# Mutations at a nanobody interface with a Marinimicrobia OB-fold protein

The site on this target, an OB-fold nucleic acid binding domain-containing protein from a Marinimicrobia bacterium, poses a mixed chemical problem. Its helical surface places aromatic rings among charged, mostly acidic side chains, so a binder must cover hydrophobic surface without stranding the neighbouring charges. All structures and outcomes here are computed, and none has been tested by experiment.

Target sequence: MGAYGFFLHQKEETKFTDKPSLTISSKDLFWRFEVGEGNNIVGEIVSVSGMITDISDSSISLNNSVICWIEKNSFEKRLNKNDTISLRGRCLGFDKNQKKVQLDYIKILDS

Starting nanobody: QVQLVESGGGLVQAGDSLRLSCAASGRIDDDYIVAWFRQAPGKEREFVAAIRLDGGPPYYADSVRGRFTISKDNAKNTVNLRMNSLKSEDTAIYYCAARSWGSGFTVTEKGNLDYWGQGTQVTVSS

Modelled complex:
């Protein structure tokens, strides 16, 4: 039962946790935090769509409402300000300094 | 500047329905959130419902979810609160409030709203 049973449970849980808990627009995700219902999403994998409002070496922002932390060399396709994209990431919660919901472990989704 | 005026309050029996309206002077654009709060005698003003004017999903306090409906009437430039299955516990002064979108502070806290109406009384008799 030991390690084999744990490994099987880990695979099953990873399979379910890889599926996003929520598919939502960037503005509606921000709204969840504005109504005090964001804590249920923290730590979950979410699929978020929105318009790119800022791009840096380390981040993509969607609709000035969601900031997506990325690794510098993870840009496989060219992304431009004002592009509409969908992505998947882990919700880290709301950052009062950025005034944005934060995501990490970003995967850009094909349209 | 946004000025808000509530209407539609009154005295009703338990089980009745009532519709409140919040009219904004001038136009409030899609960048605003409108919320209803209420204050029962001897209690703190509490959140009831909120809606984003750009068409996002409405949000309700647990005590009214399923009974109350908040909606925007674009033709009349009003935000309405339809209150069904009223209970004596719903007796309160109902306030319309508004704020621009994007501050990140929760709309369920009265201190985070910028504009307030004068309130309209709803009394539910048993």

Numbering runs sequentially along each chain, not by an antibody scheme. At the start, the nanobody's Ile33, Ala50, Arg52, Pro57 and Val107 surround target Trp31, while its Arg52 and Arg99 form salt bridges with target Asp28 and Glu34, respectively. All mutations are in the nanobody, and each variant is built on and compared with the incumbent, the best design so far.

1. With threonine in place of Asp54, phenylalanine in place of Tyr59, asparagine in place of Thr106 and glutamate in place of Thr108, the variant scores far below the starting design. No reliable complex is predicted. Tyr59, in CDR2, rests on target Val35 and Glu37 and hydrogen-bonds to the latter. Phenylalanine lacks the hydroxyl for that bond, though any of the four mutations could be responsible.

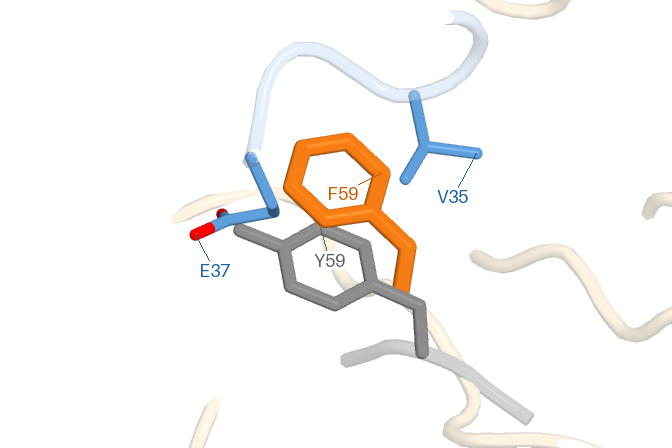
Phenylalanine in place of Tyr59 near target Val35 and Glu37, with the old side chain gray, the new one orange and target residues blue. Only one of the repeated predictions is pictured each time, with dashes for its possible hydrogen bonds; the text follows the consensus of the predictions, so the two can differ.

2. Glycine in place of Arg52, phenylalanine in place of Tyr59, leucine in place of Trp101 and lysine in place of Thr106 make predicted binding far weaker. The placement is again uncertain. Glycine cannot reproduce the salt bridge to target Asp28, and leucine offers less surface than Trp101, which lies against target Lys27, Phe30 and Ser65.

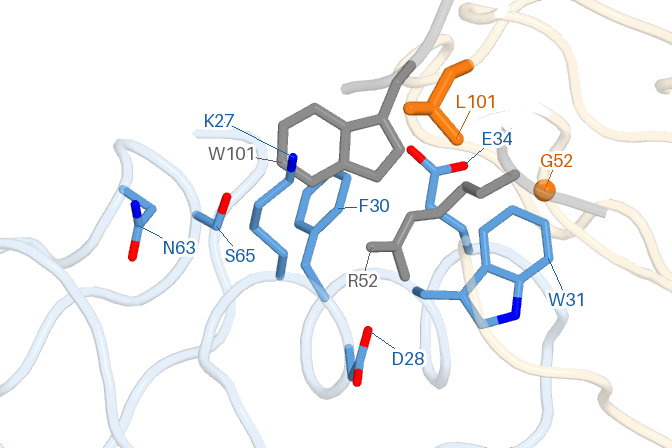
Leucine in place of Trp101 and glycine in place of Arg52, with target Lys27, Asp28, Phe30 and Trp31.

3. A variant with lysine in place of Gly56, serine in place of Tyr59, isoleucine in place of Phe105 and tryptophan in place of Thr106 scores far below the incumbent. It has no dependable pose. Serine may be too short to stand in for Tyr59, and tryptophan cannot mimic the small hydroxyl with which Thr106 bonds to the backbone of target Glu34.

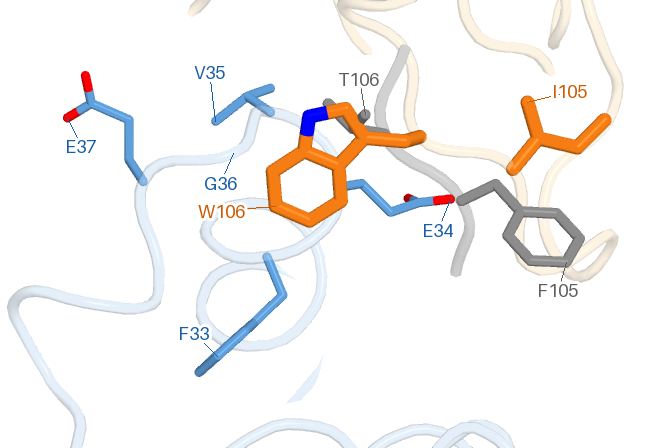
Tryptophan in place of Thr106 and isoleucine in place of Phe105, overlaid on the incumbent's pose beside target Phe33 to Glu37.

4. Serine in place of Pro57 and phenylalanine in place of Trp101 leave predicted binding about level, and the incumbent stays. Ser57 keeps the backbone hydrogen bond to target Trp31 but not proline's packing. Phe101 gives up tryptophan's hydrogen bond to target Glu34 and its Ser65 contact, yet packs against Lys27, Phe30, Trp31 and Glu34. Nanobody Asp31 also gains a salt bridge to target Lys27, so gains and losses may cancel.

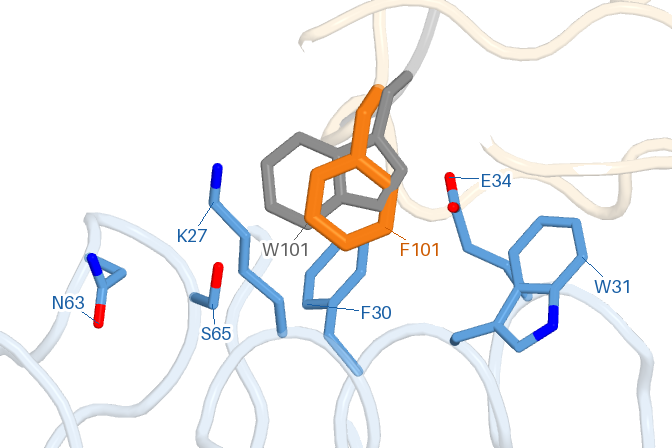
Phenylalanine in place of Trp101 among target Lys27, Phe30, Trp31 and Glu34.

5. With glycine in place of Ala50, aspartate in place of Tyr59, serine in place of Arg99 and tyrosine in place of Gly102, the modelled interface deteriorates sharply. No convincing arrangement emerges. The mutations remove the positive partner of target Glu34 and introduce an acid where Tyr59 meets target Glu37, both plausibly unfavorable on an acidic surface.

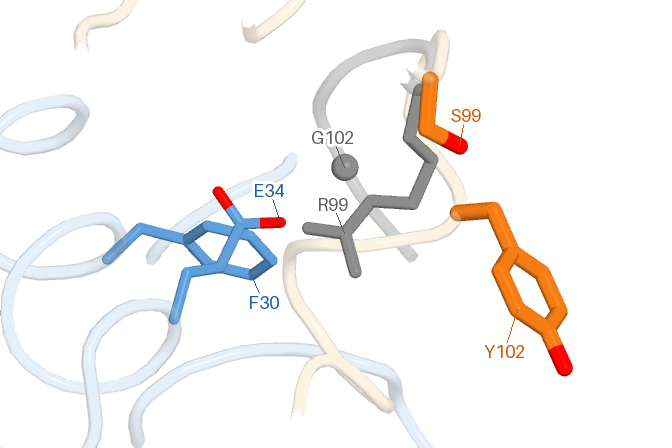
Tyrosine in place of Gly102 and serine in place of Arg99, overlaid on the incumbent's pose near target Phe30 and Glu34.

6. Serine in place of Pro57, on its own, is expected to give a weaker binder. The backbone bond to target Trp31 survives without the packing, while nanobody Trp101 loses target Ser65 and Thr106 loses its bond to Glu34. Which loss matters is unclear, but comparison with variant 4 suggests that Phe101 offsets the cost.

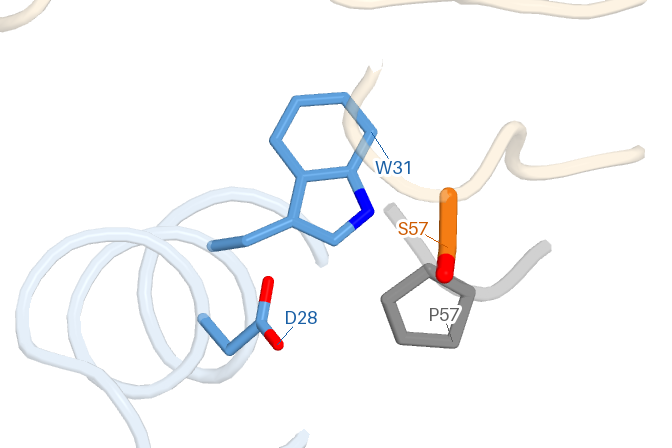
Serine in place of Pro57 beside target Asp28 and Trp31.

7. Valine in place of Ile51 and phenylalanine in place of Val107 weaken predicted binding. Position 51 only grazes target Trp31 either way. Phe107 packs against Trp31 and Glu34 but loses valine's backbone-to-backbone hydrogen bond with Glu34, and Thr106 loses its bond there too. The larger ring may push this part of CDR3 out of register.

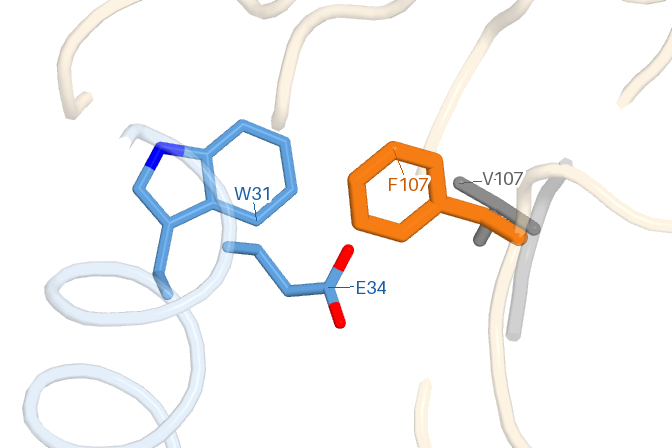
Phenylalanine in place of Val107 near target Trp31 and Glu34, with the old binder overlaid on the new pose.

8. With phenylalanine in place of Trp101, leucine in place of Gly102, leucine in place of Thr106 and alanine in place of Asp114, the modelled interface improves, and this variant becomes the incumbent. Phe101 retains target Lys27 and Phe30, and Leu102 packs against Phe30 and Asn64, where glycine offered little. Nanobody Phe105 settles onto target Phe30, Phe33 and Glu34. Leu106 bonds to Glu34 through its own backbone, and position 114 makes no lasting contact. Broader hydrophobic coverage probably helps, although no single mutation can be credited.

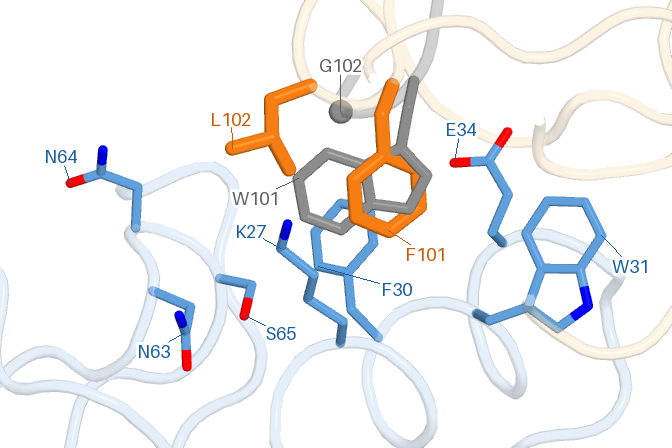
Phenylalanine in place of Trp101 and leucine in place of Gly102, with target Lys27, Phe30, Asn64 and Ser65.

9. Tryptophan in place of Leu113 scores above the incumbent and is carried forward. Neither residue touches the target consistently. Elsewhere, nanobody Phe101 gains target Trp31 and Val107 gains Val35, while Ala50 loses Trp31, Phe105 loses Phe30 and Val107 loses a backbone bond to Glu34. These mixed shifts do not explain the gain, which may come from support of the CDR3 conformation.

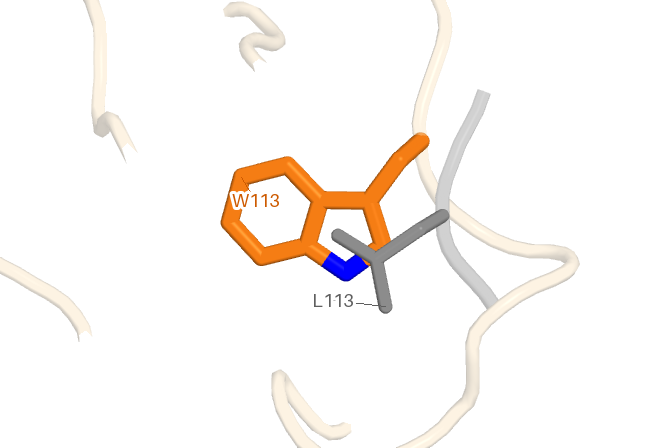
Tryptophan in place of Leu113, with no target residue close enough to be drawn.

10. Isoleucine in place of Gly56, leucine in place of Phe101, asparagine in place of Leu102 and asparagine in place of Gly104 are expected to give a much weaker binder. The complex cannot be placed with confidence. The ring spanning target Lys27, Phe30 and Trp31 is gone, and its hydrophobic neighbour turns polar. Replacing two glycines may also strain the loops.

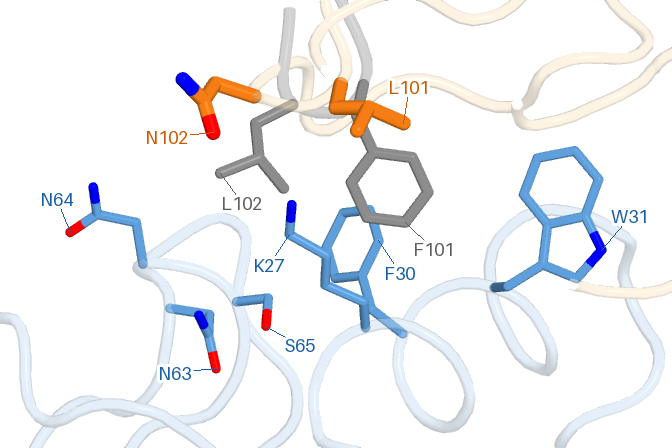
Leucine in place of Phe101 and asparagine in place of Leu102, overlaid on the incumbent's pose near target Phe30, Trp31 and Asn64.

11. Leucine in place of Arg52 and isoleucine in place of Phe105 score far below the incumbent. Leu52 still meets target Trp31 but cannot form the salt bridge to Asp28. Ile105 only brushes target Glu34, whereas phenylalanine covers Phe33, Glu34 and Phe94. Either loss could account for the drop.

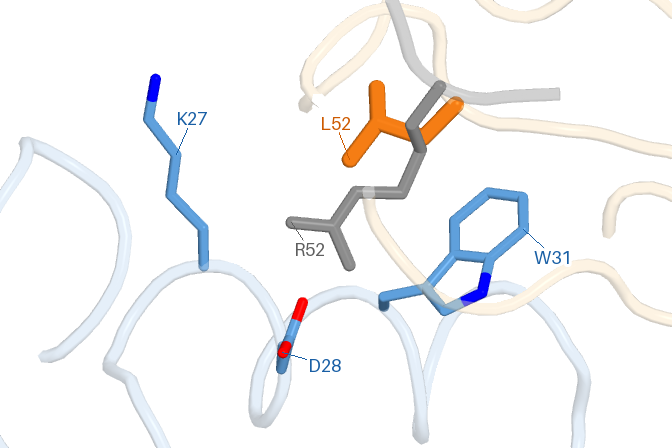
Leucine in place of Arg52 beside target Lys27, Asp28 and Trp31.

12. With methionine in place of Asp31 and glutamate in place of Arg52, predicted binding is far weaker. No trustworthy pose remains. In the incumbent, these residues pair with target Lys27 and Asp28, respectively. The mutations remove the first charge and reverse the second, probably turning attraction into repulsion.

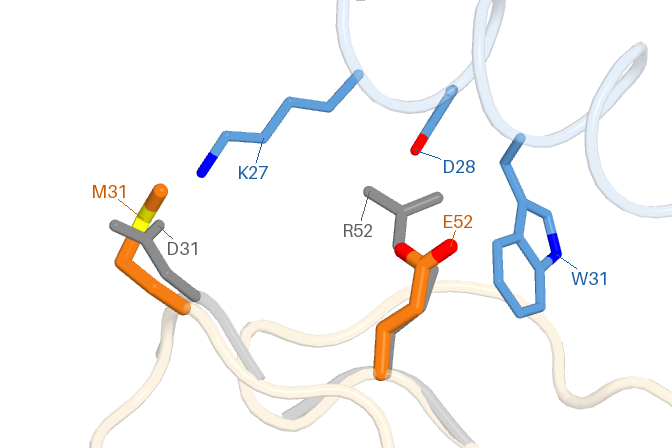
Glutamate in place of Arg52 and methionine in place of Asp31, overlaid on the incumbent's pose near target Lys27, Asp28 and Trp31.

13. The variant with asparagine in place of Asp29, threonine in place of Pro58, arginine in place of Leu106 and aspartate in place of Ala114 scores below the incumbent. Arg106 keeps the backbone bond to target Glu34 but gains no salt bridge, and the other mutated positions make little or no contact. The cost may be indirect: nanobody Pro57 and Val107 lose backbone bonds to target Trp31 and Glu34, respectively, and Phe101 slips off Trp31.

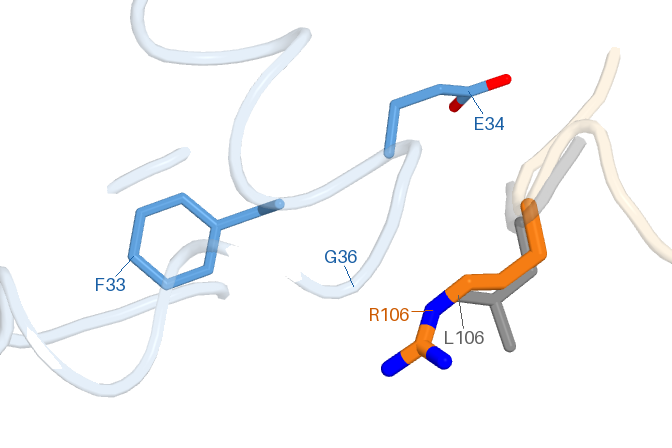
Arginine in place of Leu106 near target Phe33, Glu34 and Gly36.

14. Given aspartate in place of Gly56, aspartate in place of Tyr59, leucine in place of Phe101 and valine in place of Leu106, the modelled interface deteriorates severely. The binding geometry is unresolved. The variant gives up the rings that cover target Val35 and Phe30, and its added acids may be repelled by the site.

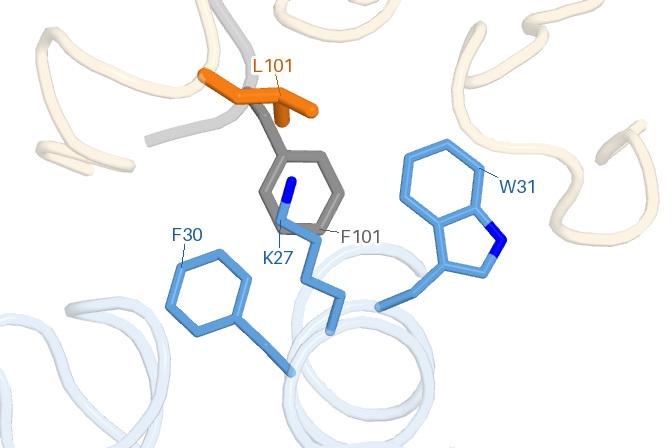
Leucine in place of Phe101, overlaid on the incumbent's pose beside target Lys27, Phe30 and Trp31.

15. Valine in place of Pro57 and leucine in place of Ser100 strengthen predicted binding, and both pass into the new incumbent. Like serine, Val57 keeps only the backbone bond to target Trp31, so proline's packing appears dispensable. Position 100 stays clear of the target. The benefit may arise nearby, as nanobody Tyr59 regains its hydrogen bond to target Glu37, and Phe101 and the Ser103 backbone engage Glu34, although Phe105 leaves Phe94.

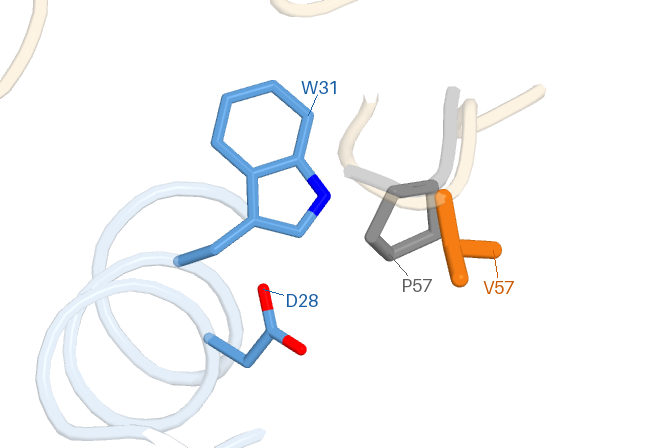
Valine in place of Pro57 beside target Asp28 and Trp31.

16. Phenylalanine in place of Leu102 and histidine in place of Leu106 make predicted binding much weaker. Phe102 retains target Asn64 and Ser65 but loses Phe30. His106 packs against target Val35 and Gly36, which leucine only skims, and bonds to the Gly36 backbone. However, the Glu37 and Glu34 contacts gained in variant 15 disappear, suggesting that the new contacts displace more useful ones.

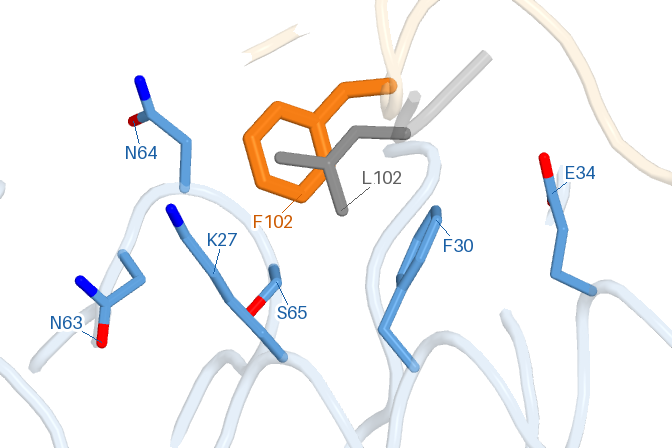
Phenylalanine in place of Leu102 near target Phe30, Asn64 and Ser65.

The best design overall is variant 15, which scores far above the start and has a confidently predicted interface. Its new residues are Val57, Leu100, Phe101, Leu102, Leu106, Trp113 and Ala114.

Final nanobody: QVQLVESGGGLVQAGDSLRLSCAASGRIDDDYIVAWFRQAPGKEREFVAAIRLDGGVPYYADSVRGRFTISKDNAKNTVNLRMNSLKSEDTAIYYCAARLFLSGFLVTEKGNWAYWGQGTQVTVSS

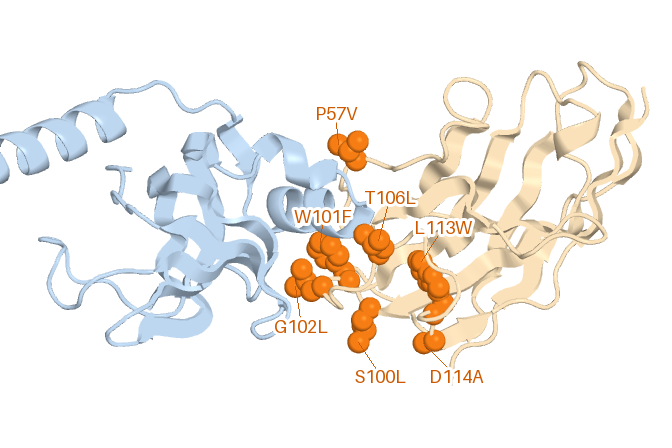
The final complex, with the target pale blue, the nanobody pale orange and side chains that differ from the start as orange spheres.

The predictions favor a binder that encloses target Trp31 and Phe30 while satisfying the surrounding acids. On the nanobody, Ile33, Val107, an aromatic ring at 101 and leucine at 102 supply hydrophobic cover. Arginines at 52 and 99 pair with target Asp28 and Glu34, and Tyr59 offers a ring to Val35 and a hydroxyl to Glu37. Backbone hydrogen bonds run from nanobody position 57 to Trp31 and from Ser103, Gly104 and Val107 to Glu34. Tryptophan at 113 is favored without direct contact.

The predictions disfavor serine alone at 57 and, more tentatively because these mutations come in groups, replacing Arg52, Arg99, Tyr59 or Phe105, adding acids to CDR2, leucine at 101, and bulky rings at 102, 106 or 107.